Biochemist: The target is enoyl-CoA hydratase from Hoyosella subflava: MLCNQITVAAENAQFIQYEVSRGLFPFGGGTVRWPLAAGTHNAYRYMLTGEPFDAAEAHRIGIVQQVVLATECLPAAIEMAQKIAMQAPLGVQAVLRNTRLAEARGSDAALGRLRREIVKIFLSKDIRRGLKAFQERRPARFEGN

The starting minibinder is: SLVEELERVLENYRRRYGGLRDPVRIFVVFPEEELNSEERAVKEYIRENPDVSAIIVVIVRMP

A model of the two together, with the target as the first chain:
């Protein structure tokens, strides 16, 4: 399963990959997802020690993308979701598909598919809606086709 | 309210994406014991509407 995720954390959130301290390993996908997000060496520091860490450290190493006050977490996540929902759907879907391909099959496979992805977008009605909105100095309204 | 805002986001997403294919998940990590009434309403809304998790997933960690 590929990861299409963004993480917003409260300033007082705590993180731990405790499995090795229980004779296990992070078998829910952490050994794959951590190195992709934080780099292998940061992943080792926390997965091999079981050491807890806070939201500031999680942000520093790249597994959390935004840190806010606890009361601001849900508003921030909803605002981010709204921003994504307003973008051109074909573009968003191409980003997700191509990054997922790179994670699953490596960068050469993903680079090999870029031309196919961009041709679909150039043939779309949304590319014209975007150009027209730019020329008219207004926000674009995309329809996903 | 936060629930009303989330509902509007979902409606825009469904209309523009033709459904929830290839979802983006936005994980939210905060202590559950600190939830206010709007946060509890959002959590309950997500529990009752599982297709919302294709956009926002709430993760609460207890220290």

Structural biologist: Every structure and every effect on binding here is a computed prediction, not a measurement.

Biochemist: What happens when the binder's Tyr13 and Arg16 both go to Phe, and Val28 to Leu?

Structural biologist: Together they are predicted to destabilize the complex. In the first helix, Phe13 adds the target's Ala81 and Ile84 to its Ala85 contact, while Leu28, on the first strand, gains the target's Val8 and Ala77. But Phe16 gives up arginine's hydrogen bond to the target's Ala85 backbone, moving toward Pro89 and Glu143, and the binder's Asp22 loses its salt bridge to the target's Arg100. The extra packing may not repay those losses.

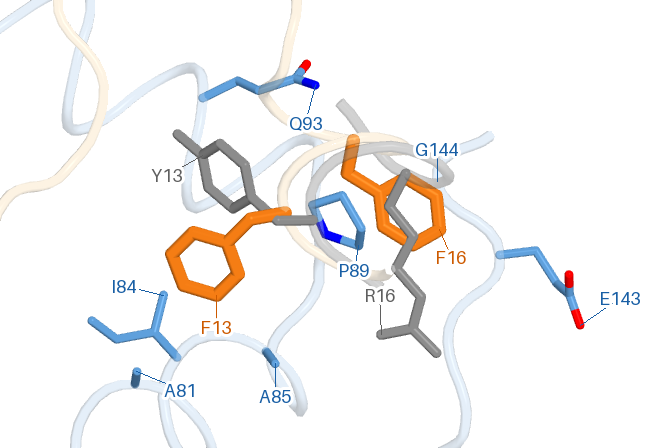
Arg16 to Phe and Tyr13 to Phe near the target's Ile84, Ala85 and Pro89, with the old binder laid onto the new pose, old side chains gray, new ones orange and target residues blue. Here and below, any dashes link polar atoms that lie close in one sampled model; the description keeps to bonds found in a majority of the models.

Biochemist: And Leu6 to Phe alone?

Structural biologist: That is predicted to destabilize the complex relative to the start. Both side chains reach from the first helix to the target's Ile78, so the contacts show no clear cause. A flat ring may fit there less well than branched leucine.

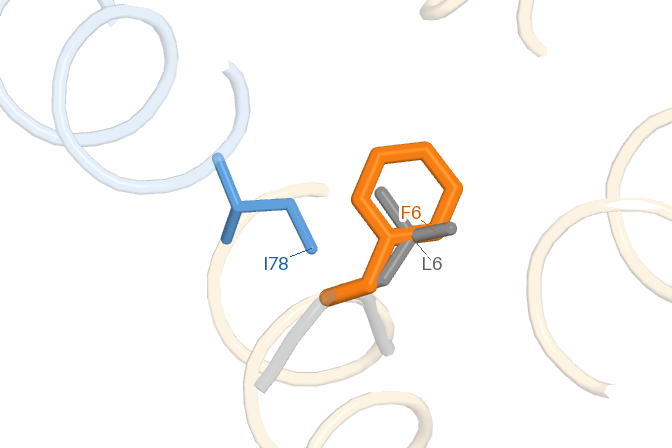
Leu6 to Phe beside the target's Ile78.

Biochemist: How about Leu2 to Tyr, Arg16 to Val and Ile26 to Phe?

Structural biologist: The prediction is a less stable complex, and the binder shifts position. Tyr2 gains the target's Leu74, but Val16 cannot make arginine's side-chain hydrogen bond. Ile26 nestles against the target's Ala77, Met80 and Ala81, whereas Phe26 keeps only Ala81. A backbone bond from the binder's Arg25 to the target's Ile6 also goes, so the ring may be prying the strand away.

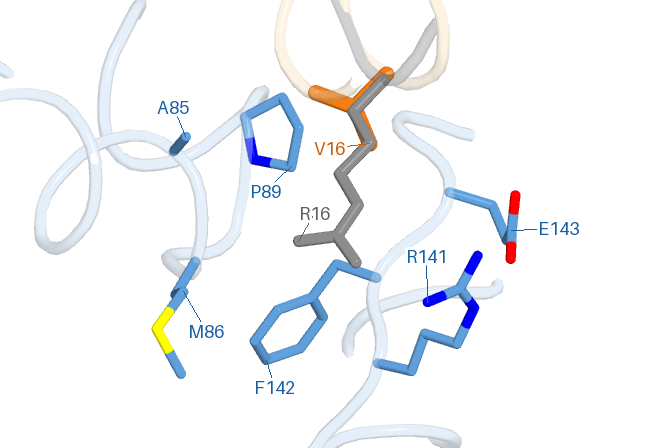
Arg16 to Val near the target's Ala85, Met86, Pro89 and Glu143.

Biochemist: What does Glu34 to Asp do?

Structural biologist: It is predicted to stabilize the complex, making this the best design so far. The substitution shortens an acidic side chain in the loop after the first strand. Neither version holds a steady contact with the target here, so the interface leaves the gain unexplained.

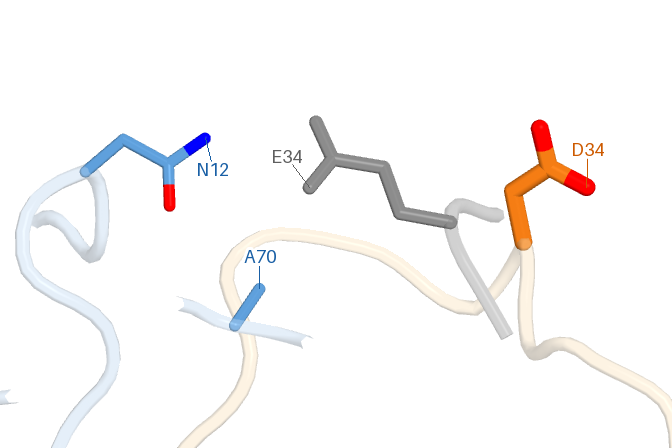
Glu34 to Asp near the target's Asn12 and Ala70.

Biochemist: With Asp34 kept, what about Leu6 to Phe, Phe27 to Trp and Val28 to Leu?

Structural biologist: This design is predicted to destabilize the complex greatly, and its placement is too uncertain to read contacts from. In the best design so far, Phe27's backbone pairs with the target's Ile6 and Val8, extending the target's sheet, and Val28 meets its Cys73 and Leu74. Enlarging both might crowd that junction, although Phe6 is already unfavorable alone.

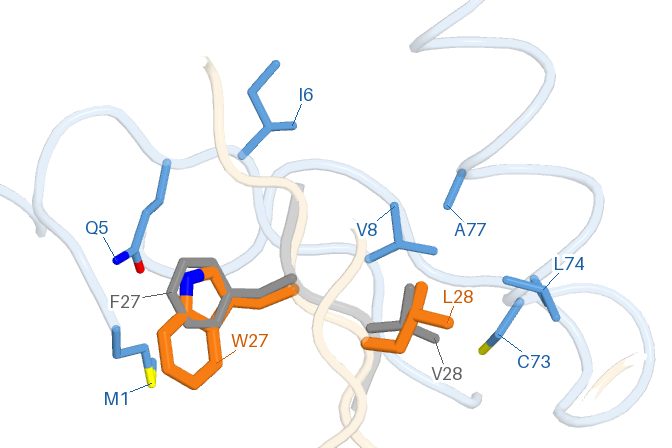
Phe27 to Trp and Val28 to Leu near the target's Gln5, Val8, Cys73 and Leu74.

Biochemist: And Leu2 to Ile, Asp22 to Tyr and Phe27 to Met?

Structural biologist: A large destabilization is predicted. Ile2 adds the target's Leu74, and Met27 preserves the strand pairing. In the loop, where Asp22 now only grazes the target, Tyr22 spreads over its Gln93, Leu96, Arg97 and Arg100. Meanwhile the binder's Leu6 and Ile56 both leave the target's Ile78. That may contribute, but the contacts hardly account for so large a drop.

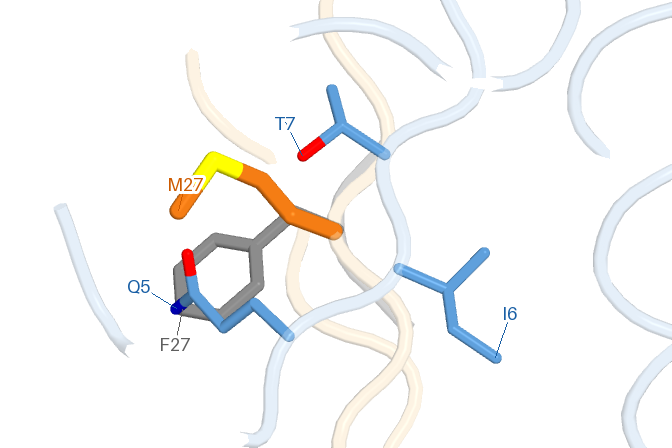
Phe27 to Met beside the target's Gln5, Ile6 and Thr7.

Biochemist: What about Val24 to Pro?

Structural biologist: Proline is predicted to destabilize the complex. Sitting just before the first strand, it keeps the target's Ile84 and Leu96 and gains Val92, but loses valine's contacts with Gln5 and Ile6. The binder's Arg25 and Tyr17 also lose hydrogen bonds to the target's Asn4 and Ile84 backbones, respectively. Proline's constrained ring probably distorts the entry to the strand.

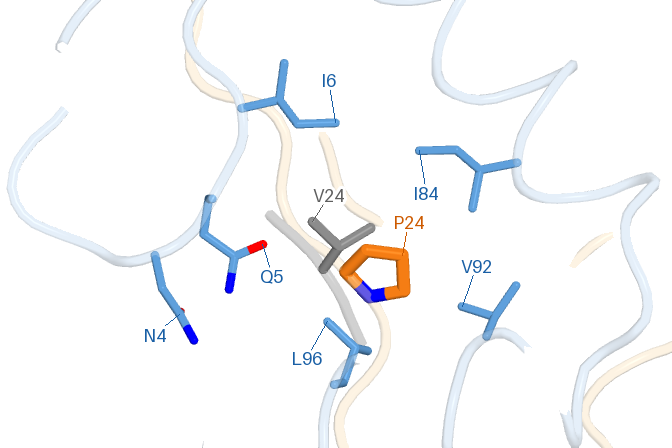
Val24 to Pro among the target's Gln5, Ile6, Ile84, Val92 and Leu96.

Biochemist: Suppose Val28 goes to Thr, Val29 to Ala and Phe30 to Val.

Structural biologist: The complex is predicted to be far less stable, with no reliable binding arrangement. The original Val28 and Phe30 cover the target's Cys73 and Leu74, while Val29 pairs with its Val8 and Ala10 and touches Phe15. These substitutions plausibly strip too much hydrophobic surface from the strand, and alanine also favors strands less than valine.

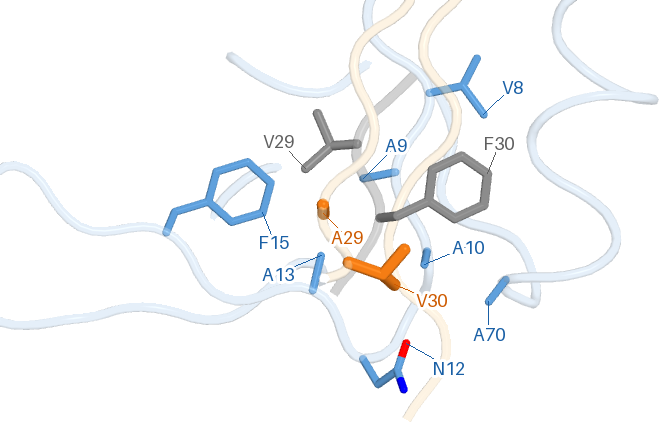
Val29 to Ala and Phe30 to Val near the target's Val8, Ala10 and Phe15, with the variant laid onto the earlier design's pose.

Biochemist: How does Val42 to Ala fare?

Structural biologist: It is predicted to destabilize the complex. Val42 reaches from the second helix to the target's Leu74, which alanine scarcely contacts. The binder's Leu2 picks up that leucine, but apparently cannot make up for the two missing methyl groups.

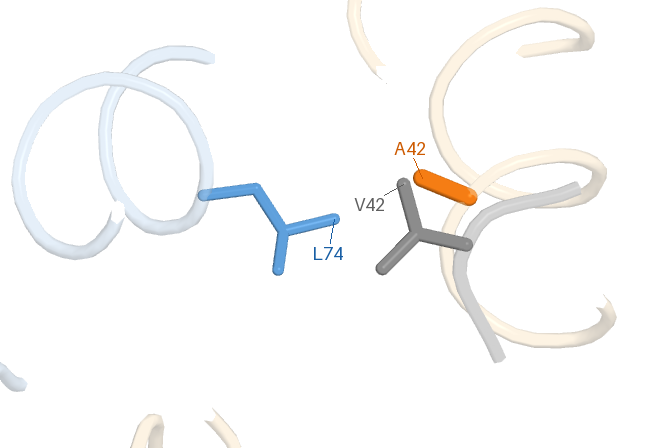
Val42 to Ala beside the target's Leu74.

Biochemist: And Leu6 to His?

Structural biologist: Histidine is predicted to destabilize the complex severely, leaving the binder without a dependable position. It replaces the leucine facing the target's Ile78 with a polar ring. Since phenylalanine also does worse than leucine, both shape and hydrophobicity seem to matter, possibly for the binder's own fold too.

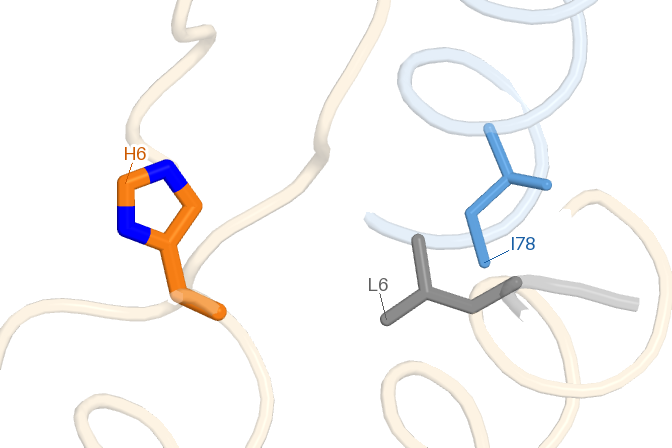
Leu6 to His beside the target's Ile78, with the variant laid onto the earlier design's pose.

Biochemist: What about Leu2 to Phe, Ile26 to Trp and Asn36 to Tyr?

Structural biologist: These are predicted to destabilize the complex sharply, and no trustworthy arrangement emerges. Leu2 normally touches the target's Pro75 and Ile78, and the loop residue Asn36 just brushes its Thr71. Ile26 lies against the target's helix at Ala77, Met80 and Ala81, where tryptophan may be too bulky, though nothing isolates that effect.

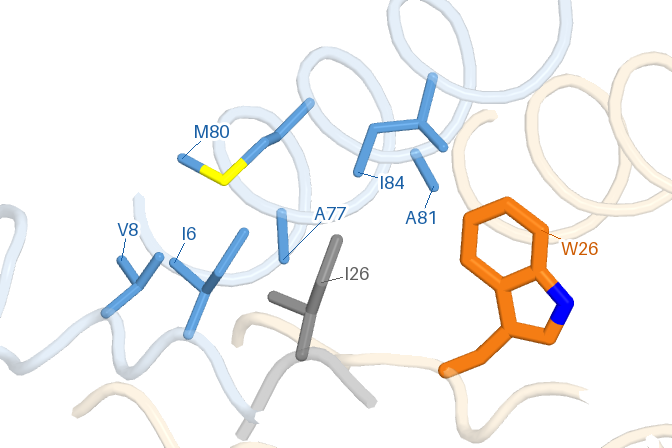
Ile26 to Trp near the target's Ala77, Met80 and Ala81, with the variant laid onto the earlier design's pose.

Biochemist: And Tyr17 to Phe, Glu39 to Gly and Arg61 to Gln?

Structural biologist: This combination is predicted to stabilize the complex and becomes the best design so far. Phe17 loses tyrosine's hydrogen bond to the target's Ile84 backbone but stays against Ala85, Pro89, Val92 and Gln93. Gly39, in the second helix, nearly lets go of the target's Leu74, and the binder's Leu6 loses the target's Ile78. On the second strand, Arg61 has no steady partner, whereas Gln61 touches the target's Ala13 and hydrogen-bonds to its Gln14 backbone. Nearby, the binder's Pro31 and Asp34 gain the target's Ala13 and Ala70, respectively. Closer contact at this end may explain the gain, but the credit is shared.

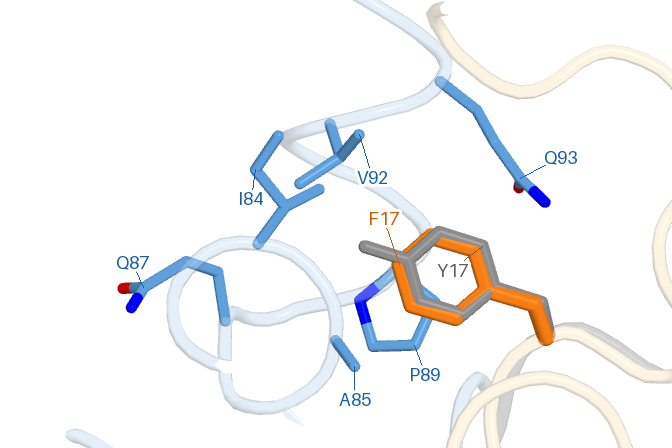
Tyr17 to Phe among the target's Ile84, Ala85, Pro89, Val92 and Gln93.

Biochemist: Carrying those three forward, what does Val42 to Met do?

Structural biologist: Predicted stability is about the same, so valine stays. Methionine maintains the contact with the target's Leu74. Taken with the alanine result, this suggests the position needs enough hydrophobic reach to meet that leucine and gains little from more.

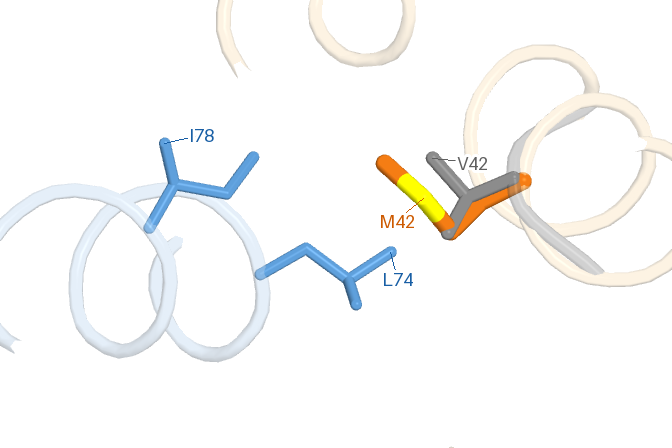
Val42 to Met near the target's Leu74 and Ile78.

Biochemist: How about Pro23 to Ile, Arg25 to Gln and Phe27 to Arg?

Structural biologist: They are predicted to stabilize the complex, giving a new best design so far. Where Pro23 only skims the target, Ile23 rests on its Leu96 and makes a backbone hydrogen bond to its Arg100. Gln25 keeps the pairing with the target's Asn4 and Ile6 and adds a hydrogen bond to Gln5. Arg27 retains phenylalanine's backbone bonds and its contacts with the target's Gln5 and Thr7. That polar face of the strand seems to suit polar side chains, though the loop change could matter as much.

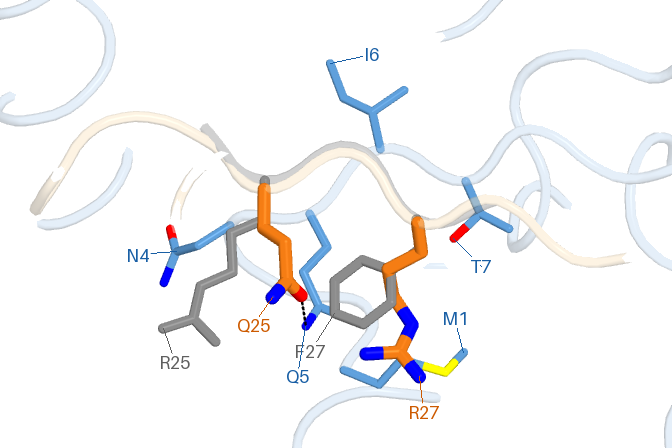
Phe27 to Arg and Arg25 to Gln along the target's Asn4, Gln5, Ile6 and Thr7.

Biochemist: From that design, what about Asn12 to Asp, Tyr13 to Val and Phe17 back to Tyr?

Structural biologist: The complex is predicted to be about equally stable, and none of these is kept. Asp12 loses asparagine's hydrogen bond to the target's Gln82. Val13 touches only the target's Ala85, giving up Ile84 and a hydrogen bond to the Ala81 backbone. However, Tyr17 and Arg16 regain bonds to the target's Ile84 and Ala85 backbones, so gains and losses may cancel.

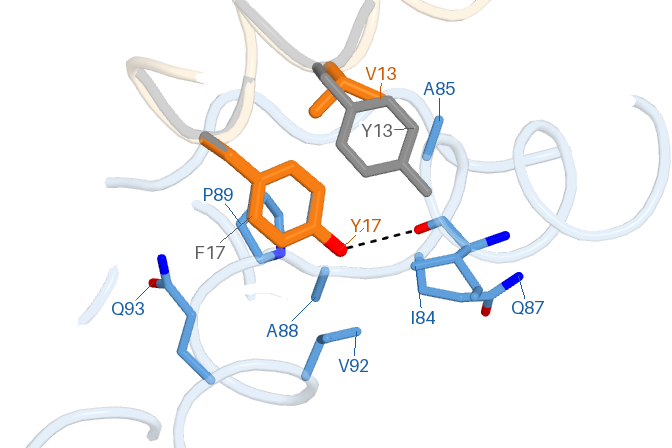
Phe17 to Tyr and Tyr13 to Val near the target's Ile84, Ala85, Pro89 and Val92.

Biochemist: And Tyr13 to Trp, Arg27 to Ile and Gln61 to Leu?

Structural biologist: Destabilization is the prediction. Ile27 keeps arginine's contacts, but Trp13 loses the target's Ala85 and the hydrogen bond to its Ala81 backbone. Leu61 still touches the target's Ala13 but has no amide to bond with its Gln14 backbone. Losing these polar anchors is a plausible cause.

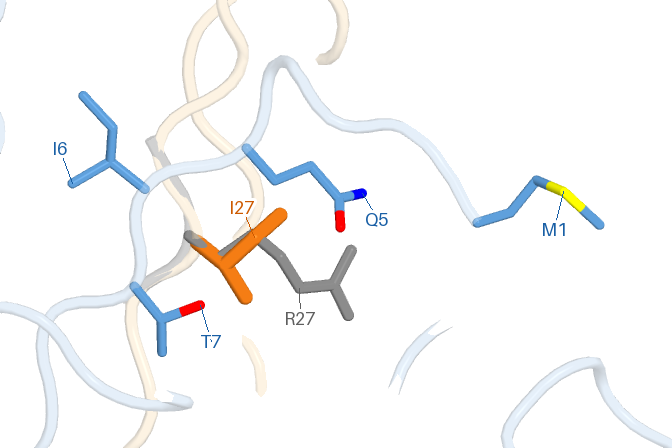
Arg27 to Ile beside the target's Gln5, Ile6 and Thr7.

Biochemist: What happens with Leu6 to Ala, Phe17 to Met and Pro31 to Glu?

Structural biologist: They are predicted to destabilize the complex heavily, and the binder cannot be placed with confidence. Alanine shortens the side chain facing the target's Ile78, methionine replaces the ring at its Pro89 and Val92, and glutamate puts a charge where proline meets its Asn12 and Ala13. Any of these could contribute.

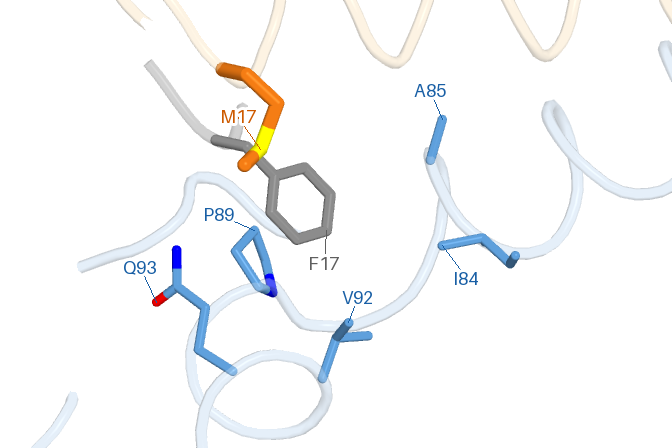
Phe17 to Met near the target's Ala85, Pro89 and Val92, with the variant laid onto the earlier design's pose.

Biochemist: And Val29 to Gln?

Structural biologist: Predicted stability is essentially unchanged, so valine remains. Glutamine loses the target's Ala9 but keeps Phe15 and the backbone bonds to Val8 and Ala10. The pairing seems to matter more here than the side chain's hydrophobicity.

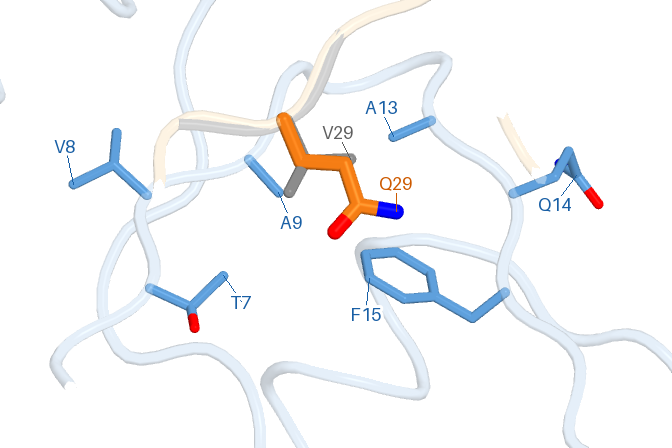
Val29 to Gln near the target's Val8, Ala9 and Phe15.

Biochemist: Which design is best overall?

Structural biologist: The one carrying Phe17, Ile23, Gln25, Arg27, Asp34, Gly39 and Gln61. It is predicted to form a far more stable complex than the start, with a confidently modelled interface. Its sequence is: SLVEELERVLENYRRRFGGLRDIVQIRVVFPEEDLNSEGRAVKEYIRENPDVSAIIVVIVQMP

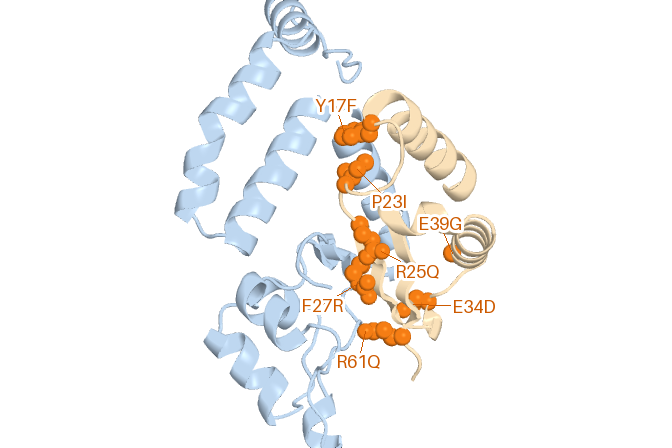
The whole final complex, with the target pale blue, the binder pale orange and side chains that differ from the start as orange spheres.

Biochemist: So what does this target want from a binder?

Structural biologist: The predictions favor a strand whose positions 25, 27 and 29 pair with the target's backbone from Asn4 to Ala10. Those positions accept polar side chains, while the alternating Ile26, Val28 and Phe30 present hydrophobic ones to the target's helix from Leu74 to Ala81 and its neighbor Cys73.

The binder's helices complete that cover, with leucine at 6 facing the target's Ile78, valine or methionine at 42 against its Leu74, and phenylalanine or tyrosine at 17 by its Pro89 and Val92. At the edges, the favored design has Ile23 on the target's Leu96 and hydrogen bonds from Tyr13, Arg16 and Gln61 to the target's backbone, though these preferences rest on combined substitutions.

The clearest things to avoid are phenylalanine or histidine at 6, proline at 24 and alanine at 42. More tentatively, the predictions disfavor aromatic rings at 26, hydrophobic replacements for Arg16 and stripping hydrophobic surface from positions 28 to 30 all at once.